# Design review: an antibody Fv against translation initiation factor 2 subunit beta

Target, from Methanococcus vannielii: MVDYFDYKELLKRARSQLPEVVFSDVRFEIPSADSFVEGNRTIIKNFKDIAKFMERDTHEFAKFVMKELGTAGDMEGNRLILQGKFGWRMVNEKIQNYVNEYVLCPECGKPDTKIIKEGRIHFLKCTACGAMKPLKSL

Starting Fv: VH: EVQLVQSGAEVKKPGASVKVSCKASGYTLTFYDMHWVRQAPGQGLEWIGGIDPKDGETIYRRKFQGRVTMTADTSTSTVYMELSSLRSEDTAVYYCARREFGALAYWGQGTLVTVSS VL: DVQVTQSPSSLSASVGDRVTITCRSSQSLELDDGGNFLSWYLHKPGKAPQLLIYENSFLASGVPDRFSGSGSGTDFTLTISSLQPEDFATYYCMQSESTPLTFGQGTKVEIK

Backbone model:
């Protein structure tokens, strides 16, 4: 009889012994939000760390997340404090929406990108493949 | 892969202190809170408190306030929980746990602390 | 503090049975996005607890789909659709809506 905990541990061991190719389809892995609710607010404790990991402006990133959730908020040190009660899944879904639109290259899918400004228009420039995409203003 | 590896079992006398370590790997320690949970023999799970390793901010369950101290050493990627003025009812397995999914998703292997005269 | 209360405290069942465990919270755990701040754990002696279900209804990675969570607000149910021999364990719910984080008292599931 296989113990459920033992089975899960066996699966982890088996994966650690597989060739890197089996696990290499993960091209970009950002830290997940460490979010929790306190009263009628949602606190994302590591928000600035996530922005820095992506090499993106924290204020613009926060503005996107607030707009996606339809709420207001403010930065306090490293954390983003949002009005309303939002679960971990919802918060991280909106963060992934930002990554998909403002971090991942639409041509090659790599996160090797930066935002550049030409006049009033911002572009996502991929440093891996050279693609450029105009961005909607936040 | 996230891993939490705790220090070994401890035997203590009443009135002593114990300090349990939890070494994190597979992620950046300062990005996430660390929580501590215990289970005494024949009892359920009991949350003790948590620490934000970035600034050392802590929240403790009231029954442990004044007896528990949690600290972090970011240079060694290690969190510590110290419980003082030990009593026999503090005999338990102590777990560190990290939040993900809004829940305690990653757990250390546990550290048995036995308090006996 | 938010209290969560499980029932039953123990149960016995045969392999293949449908098993339900309830968890009740002293205040609503409902989020503005429609989710709930409740998670379920499996715990076996000598092992660390294992996350089964988060936000009431989502399976954690690697958890068999015979486990499911339902309910909302203050009343929640963990269901095991077809009990297997490896499901002998103690099950806990936990609320994470506020600190202190609080666990239910546990439900021991015994295989007949």
């Amino acid at each position: 009889m296989v113990d459920y905990f033992d089975y899960k541990e066996l699966l982890k061991r088996a994966r650690s012994q597989l060739p890197e190719v089996v696990f290499s389809d993960v091209r970009f892995e950002i830290p997940s939000a460490d979010s929790f609710v306190e009263g009628n607010r949602t606190i994302i404790k590591n928000f600035k760390d996530i922005a820095k990991f992506m090499e993106r402006d924290t204020h613009e990133f926060a503005k996107f997340v607030m707009k996606e959730l339809g709420t207001a908020g403010d930065m306090e040190g490293n954390r983003l404090i949002l009005q309303g009660k939002f679960g971990w899944r919802m918060v991280n879904e909106k963060i992934q929406n930002y990554v998909n639109e403002y971090v991942l290259c639409p041509e090659c899918g790599k996160p090797d990108t930066k935002i550049i400004k030409e006049g009033r228009i911002h572009f996502l420039k991929c440093t891996a493949c050279g693609a450029m995409k105009p961005l909607k203003s936040l | 892969e996230v891993q939490l590896v705790q220090s070994g079992a401890e035997v203590k006398k009443p009135g002593a202190s114990v300090k349990v370590s939890c070494k994190a790997s597979g992620y950046t320690l300062t990005f996430y809170d660390m929580h501590w949970v215990r289970q005494a023999p024949g009892q359920g799970l009991e949350w003790i408190g948590g620490i934000d390793p970035k600034d050392g901010e802590t929240i403790y369950r009231r029954k442990f306030q004044g007896r528990v101290t949690m600290t972090a050493d970011t240079s060694t990627s290690t969190v510590y929980m110290e419980l003082s003025s030990l009593r026999s009812e503090d005999t338990a397995v102590y777990y560190c746990a990290r939040r993900e999914f809004g829940a305690l998703a990653y757990w250390g292997q546990g550290t048995l602390v036995t308090v006996s005269s | 503090d938010v209290q969560v209360t499980q029932s039953p405290s123990s149960l016995s069942a045969s392999v293949g049975d449908r098993v339900t465990i309830t968890c009740r919270s002293s205040q609503s755990l409902e989020l503005d996005d429609g989710g709930n701040f409740l998670s379920w754990y499996l715990h076996k002696p000598g092992k660390a607890p294992q996350l089964l279900i988060y936000e009431n209804s989502f399976l954690a990675s690697g958890v068999p789909d015979r486990f499911s969570g339902s309910g909302s607000g203050t009343d929640f149910t963990l269901t095991i659709s077809s009990l297997q021999p490896e499901d002998f364990a103690t099950y806990y719910c936990m609320q994470s809506e506020s600190t202190p984080l609080t666990f239910g008292q546990g439900t021991k599931v015994e295989i007949k």

Binder residues are marked HC (heavy chain) or LC (light chain), and unmarked residues belong to the target. Numbering is sequential along each chain and follows no antibody scheme.

In the starting complex, the heavy chain covers the loop residues P31, S32 and D34 and a charged patch made of K45, D49 and R79. The light chain follows the G84–G87 loop into the helix carrying W88, R89 and M90. Both chains touch the strand holding F36 and V37. However plausible they look, all structures and binding effects here are computed, and none is measured.

Each mutant is built on, and compared with, the best design up to that point, called the parent.

## The light chain along K85–R89

The first mutant, LC F58->Y, adds a hydroxyl to a CDR-L2 ring that rests against R89. The short version: likely much worse binding. No reliable bound arrangement emerges, so the cause is uncertain, though the ring's surroundings may not accommodate a polar tip.

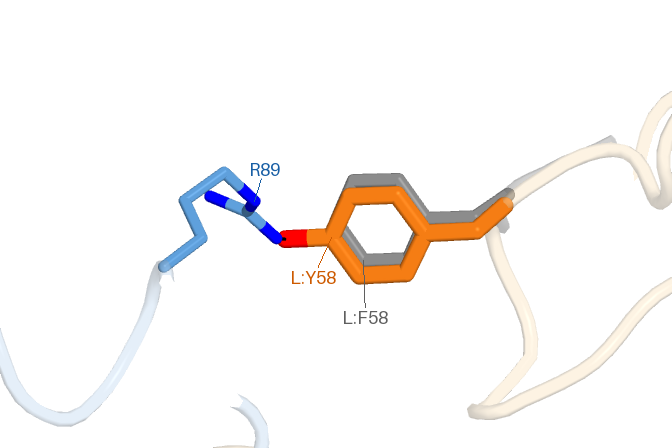
LC F58->Y beside target R89, with the parent overlaid on the new pose, the old side chain in gray, the new one in orange and the target in blue. Each close-up shows one of several predicted models, with close polar atoms joined by dashes; the description keeps to bonds found in a majority of the models.

LC L31->E puts an acid in place of a CDR-L1 leucine that lies against K85. The predicted binding outcome, relative to the parent, is a gain, and this mutant becomes the parent. The glutamate sits against G87, with no salt bridge to K85. LC F37 picks up K85 and F86, and LC E55 adds packing against R89, while LC D33 loses F86. The position may be poorly suited to a bulky hydrophobic group, whose removal lets the neighbors settle.

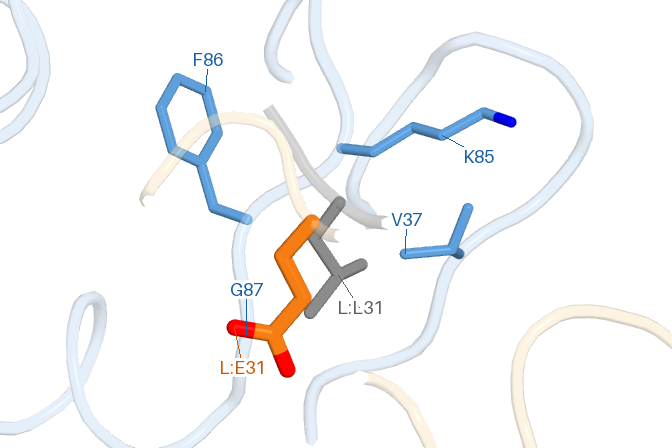
LC L31->E with target V37, K85, F86 and G87.

## CDR-H2 and CDR-H1 around the charged patch

HC D52->Q neutralizes and lengthens a CDR-H2 side chain that touches K45 and forms salt bridges with both K45 and R79. The modelled interface after this edit is much less stable. The complex is too uncertain to show new contacts, but an amide is probably a poor substitute for a carboxylate between two positive charges.

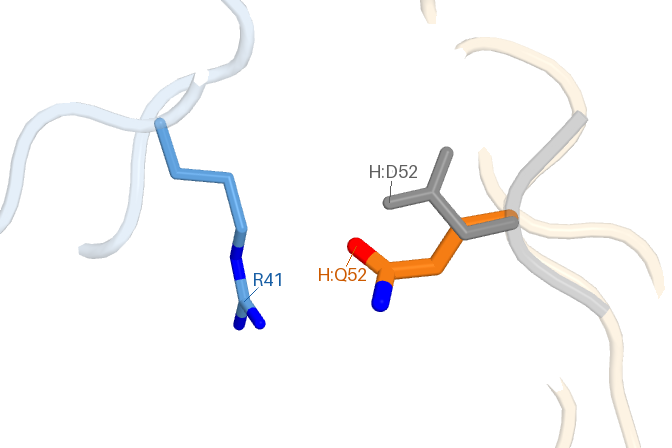
HC D52->Q near target R41, with the parent overlaid on the new pose.

In the same loop, HC K54->H replaces a lysine that pairs with D49 and leans on N78. As for this edit, the binder is predicted to end up binding far worse, with no well-defined placement. Histidine is shorter and mostly uncharged at neutral pH, so it probably cannot maintain the salt bridge.

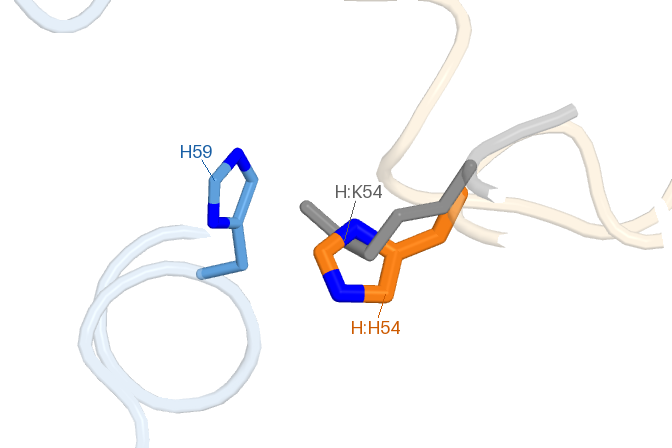
HC K54->H near target H59, with the parent overlaid on the new pose.

HC Y32->H changes a CDR-H1 tyrosine that hydrogen-bonds to both the side chain and backbone of S32 and lies against D34. In short, much weaker binding is expected. The mutant's geometry is unresolved, but the smaller ring presumably cannot reach the partners of the tyrosine hydroxyl.

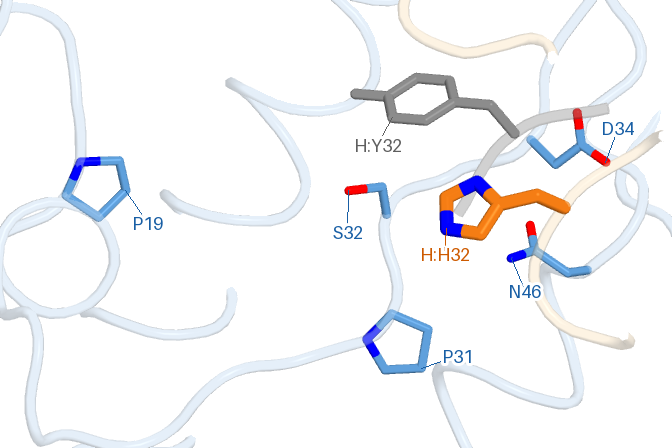
HC Y32->H with target P19, P31, S32, D34 and N46.

Next door, HC F31->H alters a residue that packs against P31 and D49 while its backbone hydrogen-bonds to N46. Against the parent, the computed outcome is a large loss, and no dependable complex forms in the model. Histidine could offer the same backbone bond, which points to the larger, nonpolar ring as the feature that matters.

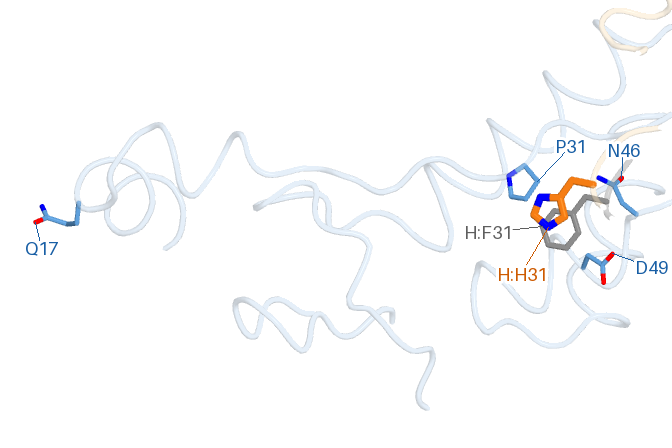
HC F31->H with target Q17, P31, N46 and D49.

## Aromatic positions in both chains

LC F58->Q trades the ring on R89 for a flexible polar amide. The resulting interface is predicted to be far less stable, and its contacts cannot be assigned. Arginine often packs well against an aromatic face, which glutamine may be unable to imitate.

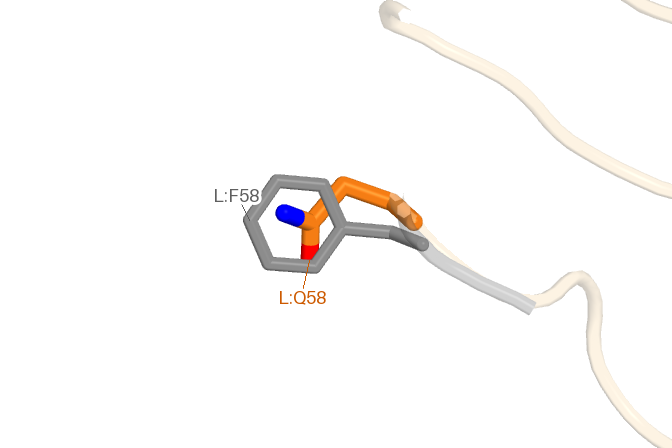
LC F58->Q, with the parent overlaid on the new pose.

HC Y27->F removes the hydroxyl from a CDR-H1 residue that has no consistent contact with the target. The binder ends up with far worse predicted binding and no settled position. Interface contacts do not explain this; the hydroxyl might help shape the loop that presents HC F31 and HC Y32.

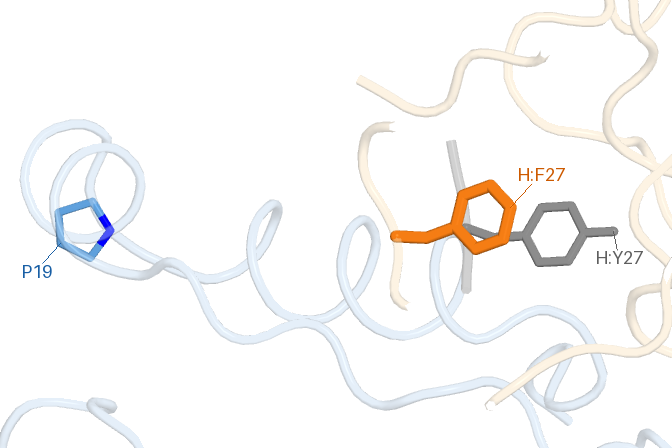
HC Y27->F with target P19.

LC F58->L keeps the partner of R89 hydrophobic but makes it aliphatic. The short version here: likely much worse binding. Leucine still touches R89. Elsewhere, HC F31 gains contact with F53 and HC D33 with D34, while HC Y32 moves its packing from D34 to S32. The salt bridges from HC E57 to R79 and from HC R99 to D34 disappear. Taken with tyrosine and glutamine, this suggests that a flat, wholly nonpolar ring at LC 58 helps seat the entire Fv.

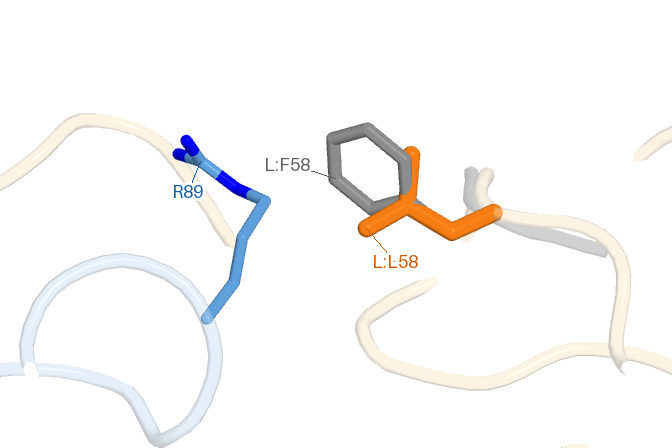
LC F58->L with target R89.

HC F101->R places a positive charge where a CDR-H3 ring meets W88. Compared with the parent, the predicted outcome is a heavy loss, without a trustworthy bound structure. Arginine can stack on tryptophan, but here it may cost too much to strip water from the charge.

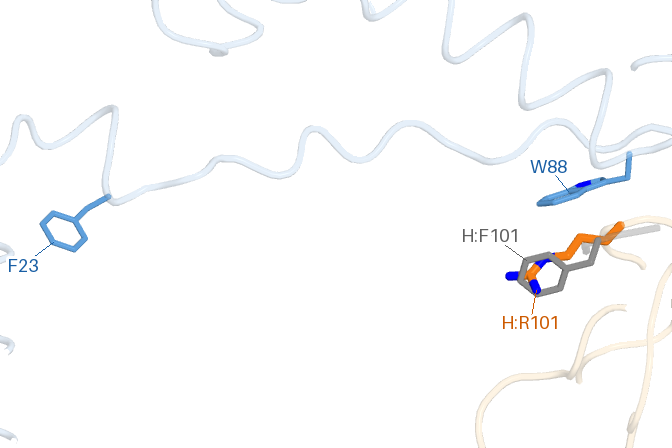
HC F101->R with target F23 and W88.

A double mutant combines LC F37->Y with LC F58->Y. The first ring contacts V37, K85, F86 and G87, and the second contacts R89. After both edits the modelled interface is much less stable and poorly defined. LC F58->Y alone gives a large predicted loss in the starting design and could account for this, leaving the effect of LC F37->Y unknown.

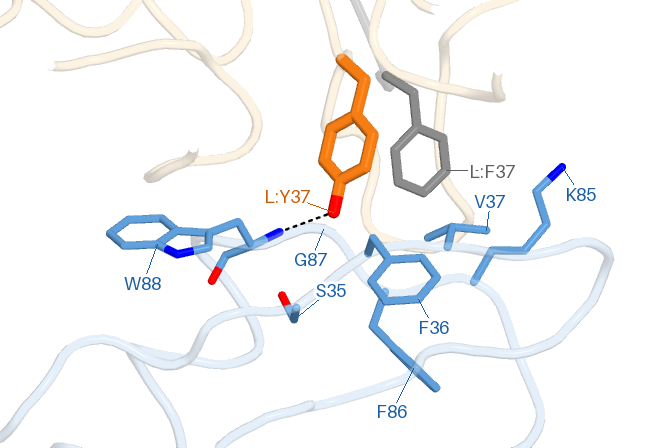
LC F37->Y with target S35–V37 and K85–W88.

## Loops facing G84–W88, and the light-chain rim

LC E31->L and LC D32->S together remove two acids from CDR-L1. LC E31 touches G87, while LC D32 packs against G84 and K85 and hydrogen-bonds to the K85 backbone. As for this pair, the binder is expected to bind far worse, and its placement is uncertain. Restoring leucine presumably gives back the earlier gain. Serine may also loosen the hold on K85, but its share cannot be separated.

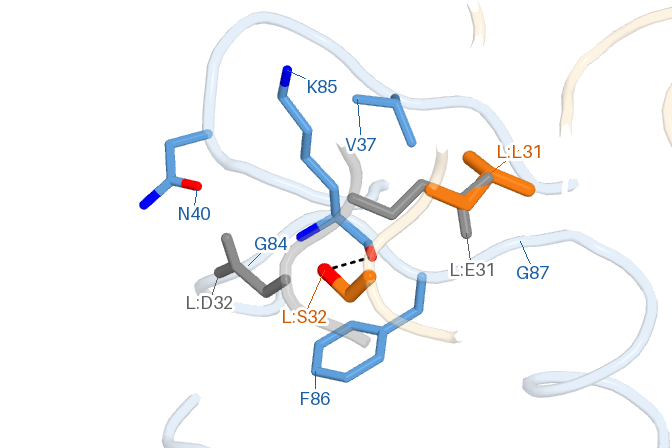
LC E31->L and LC D32->S with target V37, N40 and G84–G87.

HC F101->I offers W88 a branched aliphatic side chain in place of the ring it touches. In brief, binding is likely much worse, with no convincing model of the complex. Since isoleucine and arginine both fare badly, W88 appears to favor an aromatic partner, and hydrophobicity alone seems insufficient.

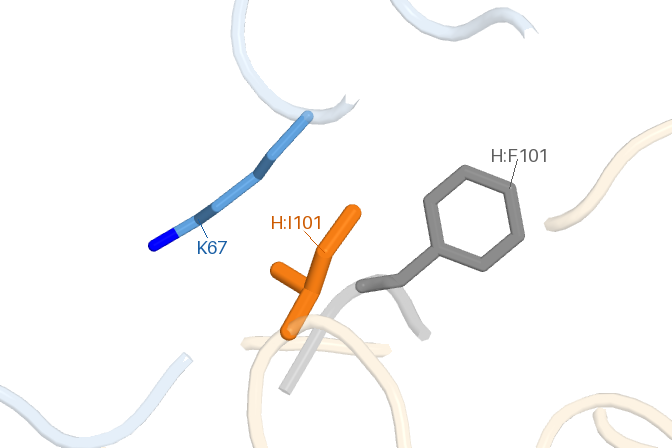
HC F101->I near target K67, with the parent overlaid on the new pose.

LC E31->T replaces the glutamate on G87 with a small, neutral, polar residue. The predicted binding outcome is a wash, so the parent stays. Threonine only grazes K85 and G87. Elsewhere, LC E30 forms a salt bridge with K12, LC D33 forms one with R15, and LC Y54 meets R89. Negative charge at LC 31 thus seems dispensable, consistent with the earlier gain coming from removing leucine.

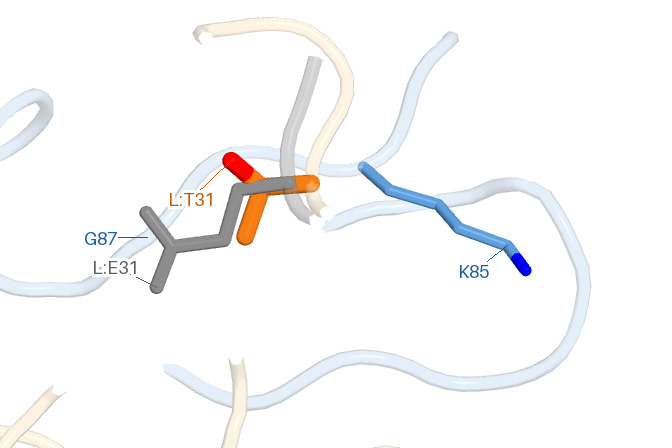
LC E31->T with target K85 and G87, with the parent overlaid on the new pose.

LC S61->F installs a large ring at a CDR-L2 position that makes no lasting target contact. In the prediction, the interface is about as stable as before, and the edit is not kept. The ring reaches E9 and R13. HC V2 and HC Q3 also meet target V2, while HC E1 comes near the similarly charged D3. These peripheral contacts may be too exposed to add much, or may offset one another.

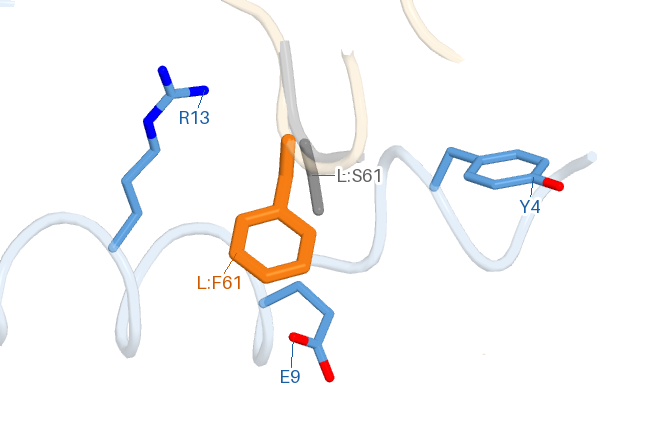
LC S61->F with target Y4, E9 and R13, with the parent overlaid on the new pose.

## CDR-H3 at S32–F36

HC E100->G deletes a side chain that hydrogen-bonds to S32 and rests against W88. With this edit the binder is predicted to bind better, and the mutant becomes the parent. Glycine only brushes E20, so new contacts do not explain the gain. Partly burying the glutamate may cost more than its hydrogen bond returns, or glycine may let the loop relax.

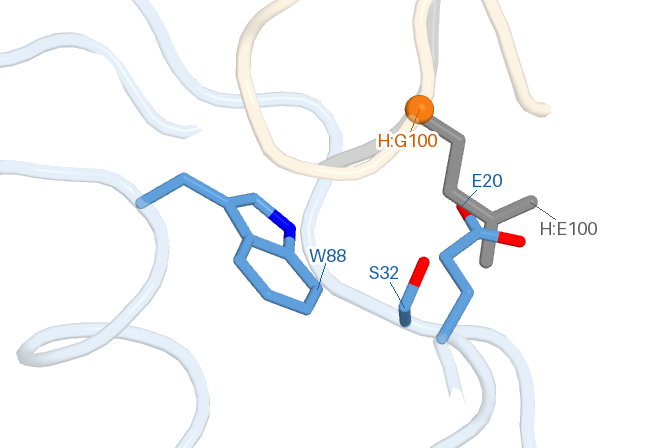
HC E100->G with target E20, S32 and W88.

HC R99->T and LC E31->G shorten one side chain in each chain. The arginine forms a salt bridge with D34 and packs against F36, and the glutamate touches G87. The short version for the pair: likely slightly better binding, and both edits carry forward. HC T99 hydrogen-bonds to D34 and retains F36, while LC G31 hardly reaches K85. The Fv shifts, so that LC T99 hydrogen-bonds to E38 and LC D33 regains F86, while packing is lost between LC D32 and G84 and between LC E55 and R89. Smaller side chains may permit this reseating, but neither edit can be credited alone.

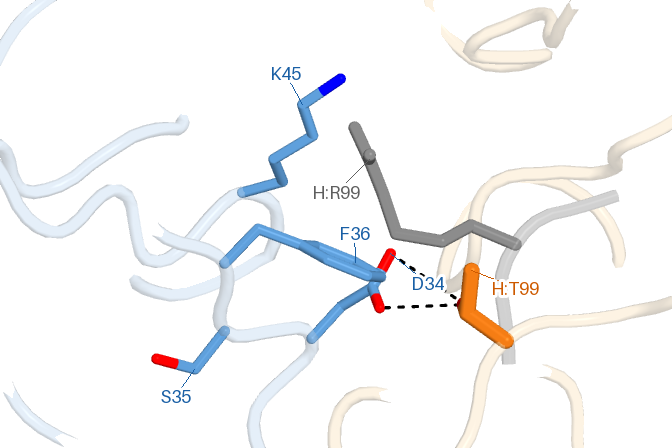
HC R99->T with target D34, S35, F36 and K45.

## The interface as a whole

The best design overall carries HC R99->T, HC E100->G and LC L31->G, and its predicted binding is far better than that of the starting Fv.

Its sequence: VH: EVQLVQSGAEVKKPGASVKVSCKASGYTLTFYDMHWVRQAPGQGLEWIGGIDPKDGETIYRRKFQGRVTMTADTSTSTVYMELSSLRSEDTAVYYCARTGFGALAYWGQGTLVTVSS VL: DVQVTQSPSSLSASVGDRVTITCRSSQSLEGDDGGNFLSWYLHKPGKAPQLLIYENSFLASGVPDRFSGSGSGTDFTLTISSLQPEDFATYYCMQSESTPLTFGQGTKVEIK

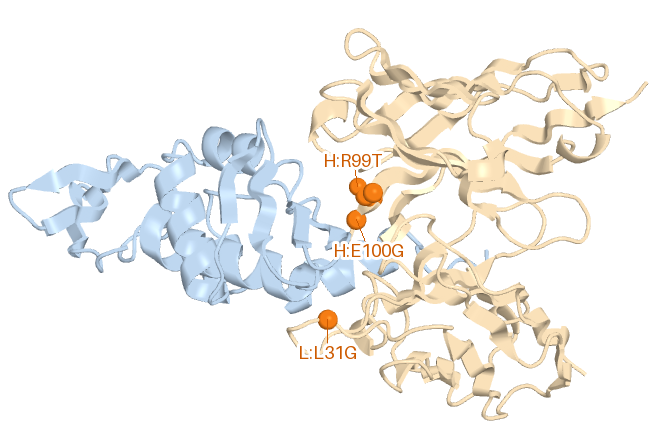
The final complex, with the target in pale blue, the binder in pale orange and side chains that differ from the start as orange spheres.

This interface is modelled with confidence. The predictions favor phenylalanine at HC 31 against P31 and D49, at HC 101 against W88, and at LC 58 against R89, plus tyrosine at HC 32 to bond with S32. They also favor complementary charges in CDR-H2: HC K54 pairs with D49, and HC D52 joins HC D55 and HC E57 around R79. LC D32, LC D33 and LC E55 hydrogen-bond to the target backbone along K85–R89, with LC F37 packed alongside, although none of these four is tested by a single edit.

Elsewhere the predictions lean toward small side chains: glycine at HC 100, a polar residue or glycine in place of leucine at LC 31 and, more tentatively, threonine at HC 99. Added bulk at LC 61 brings no expected benefit. The changes they argue against are replacing the four aromatic anchors, even conservatively, neutralizing HC D52 or HC K54, and removing the hydroxyl of HC Y27.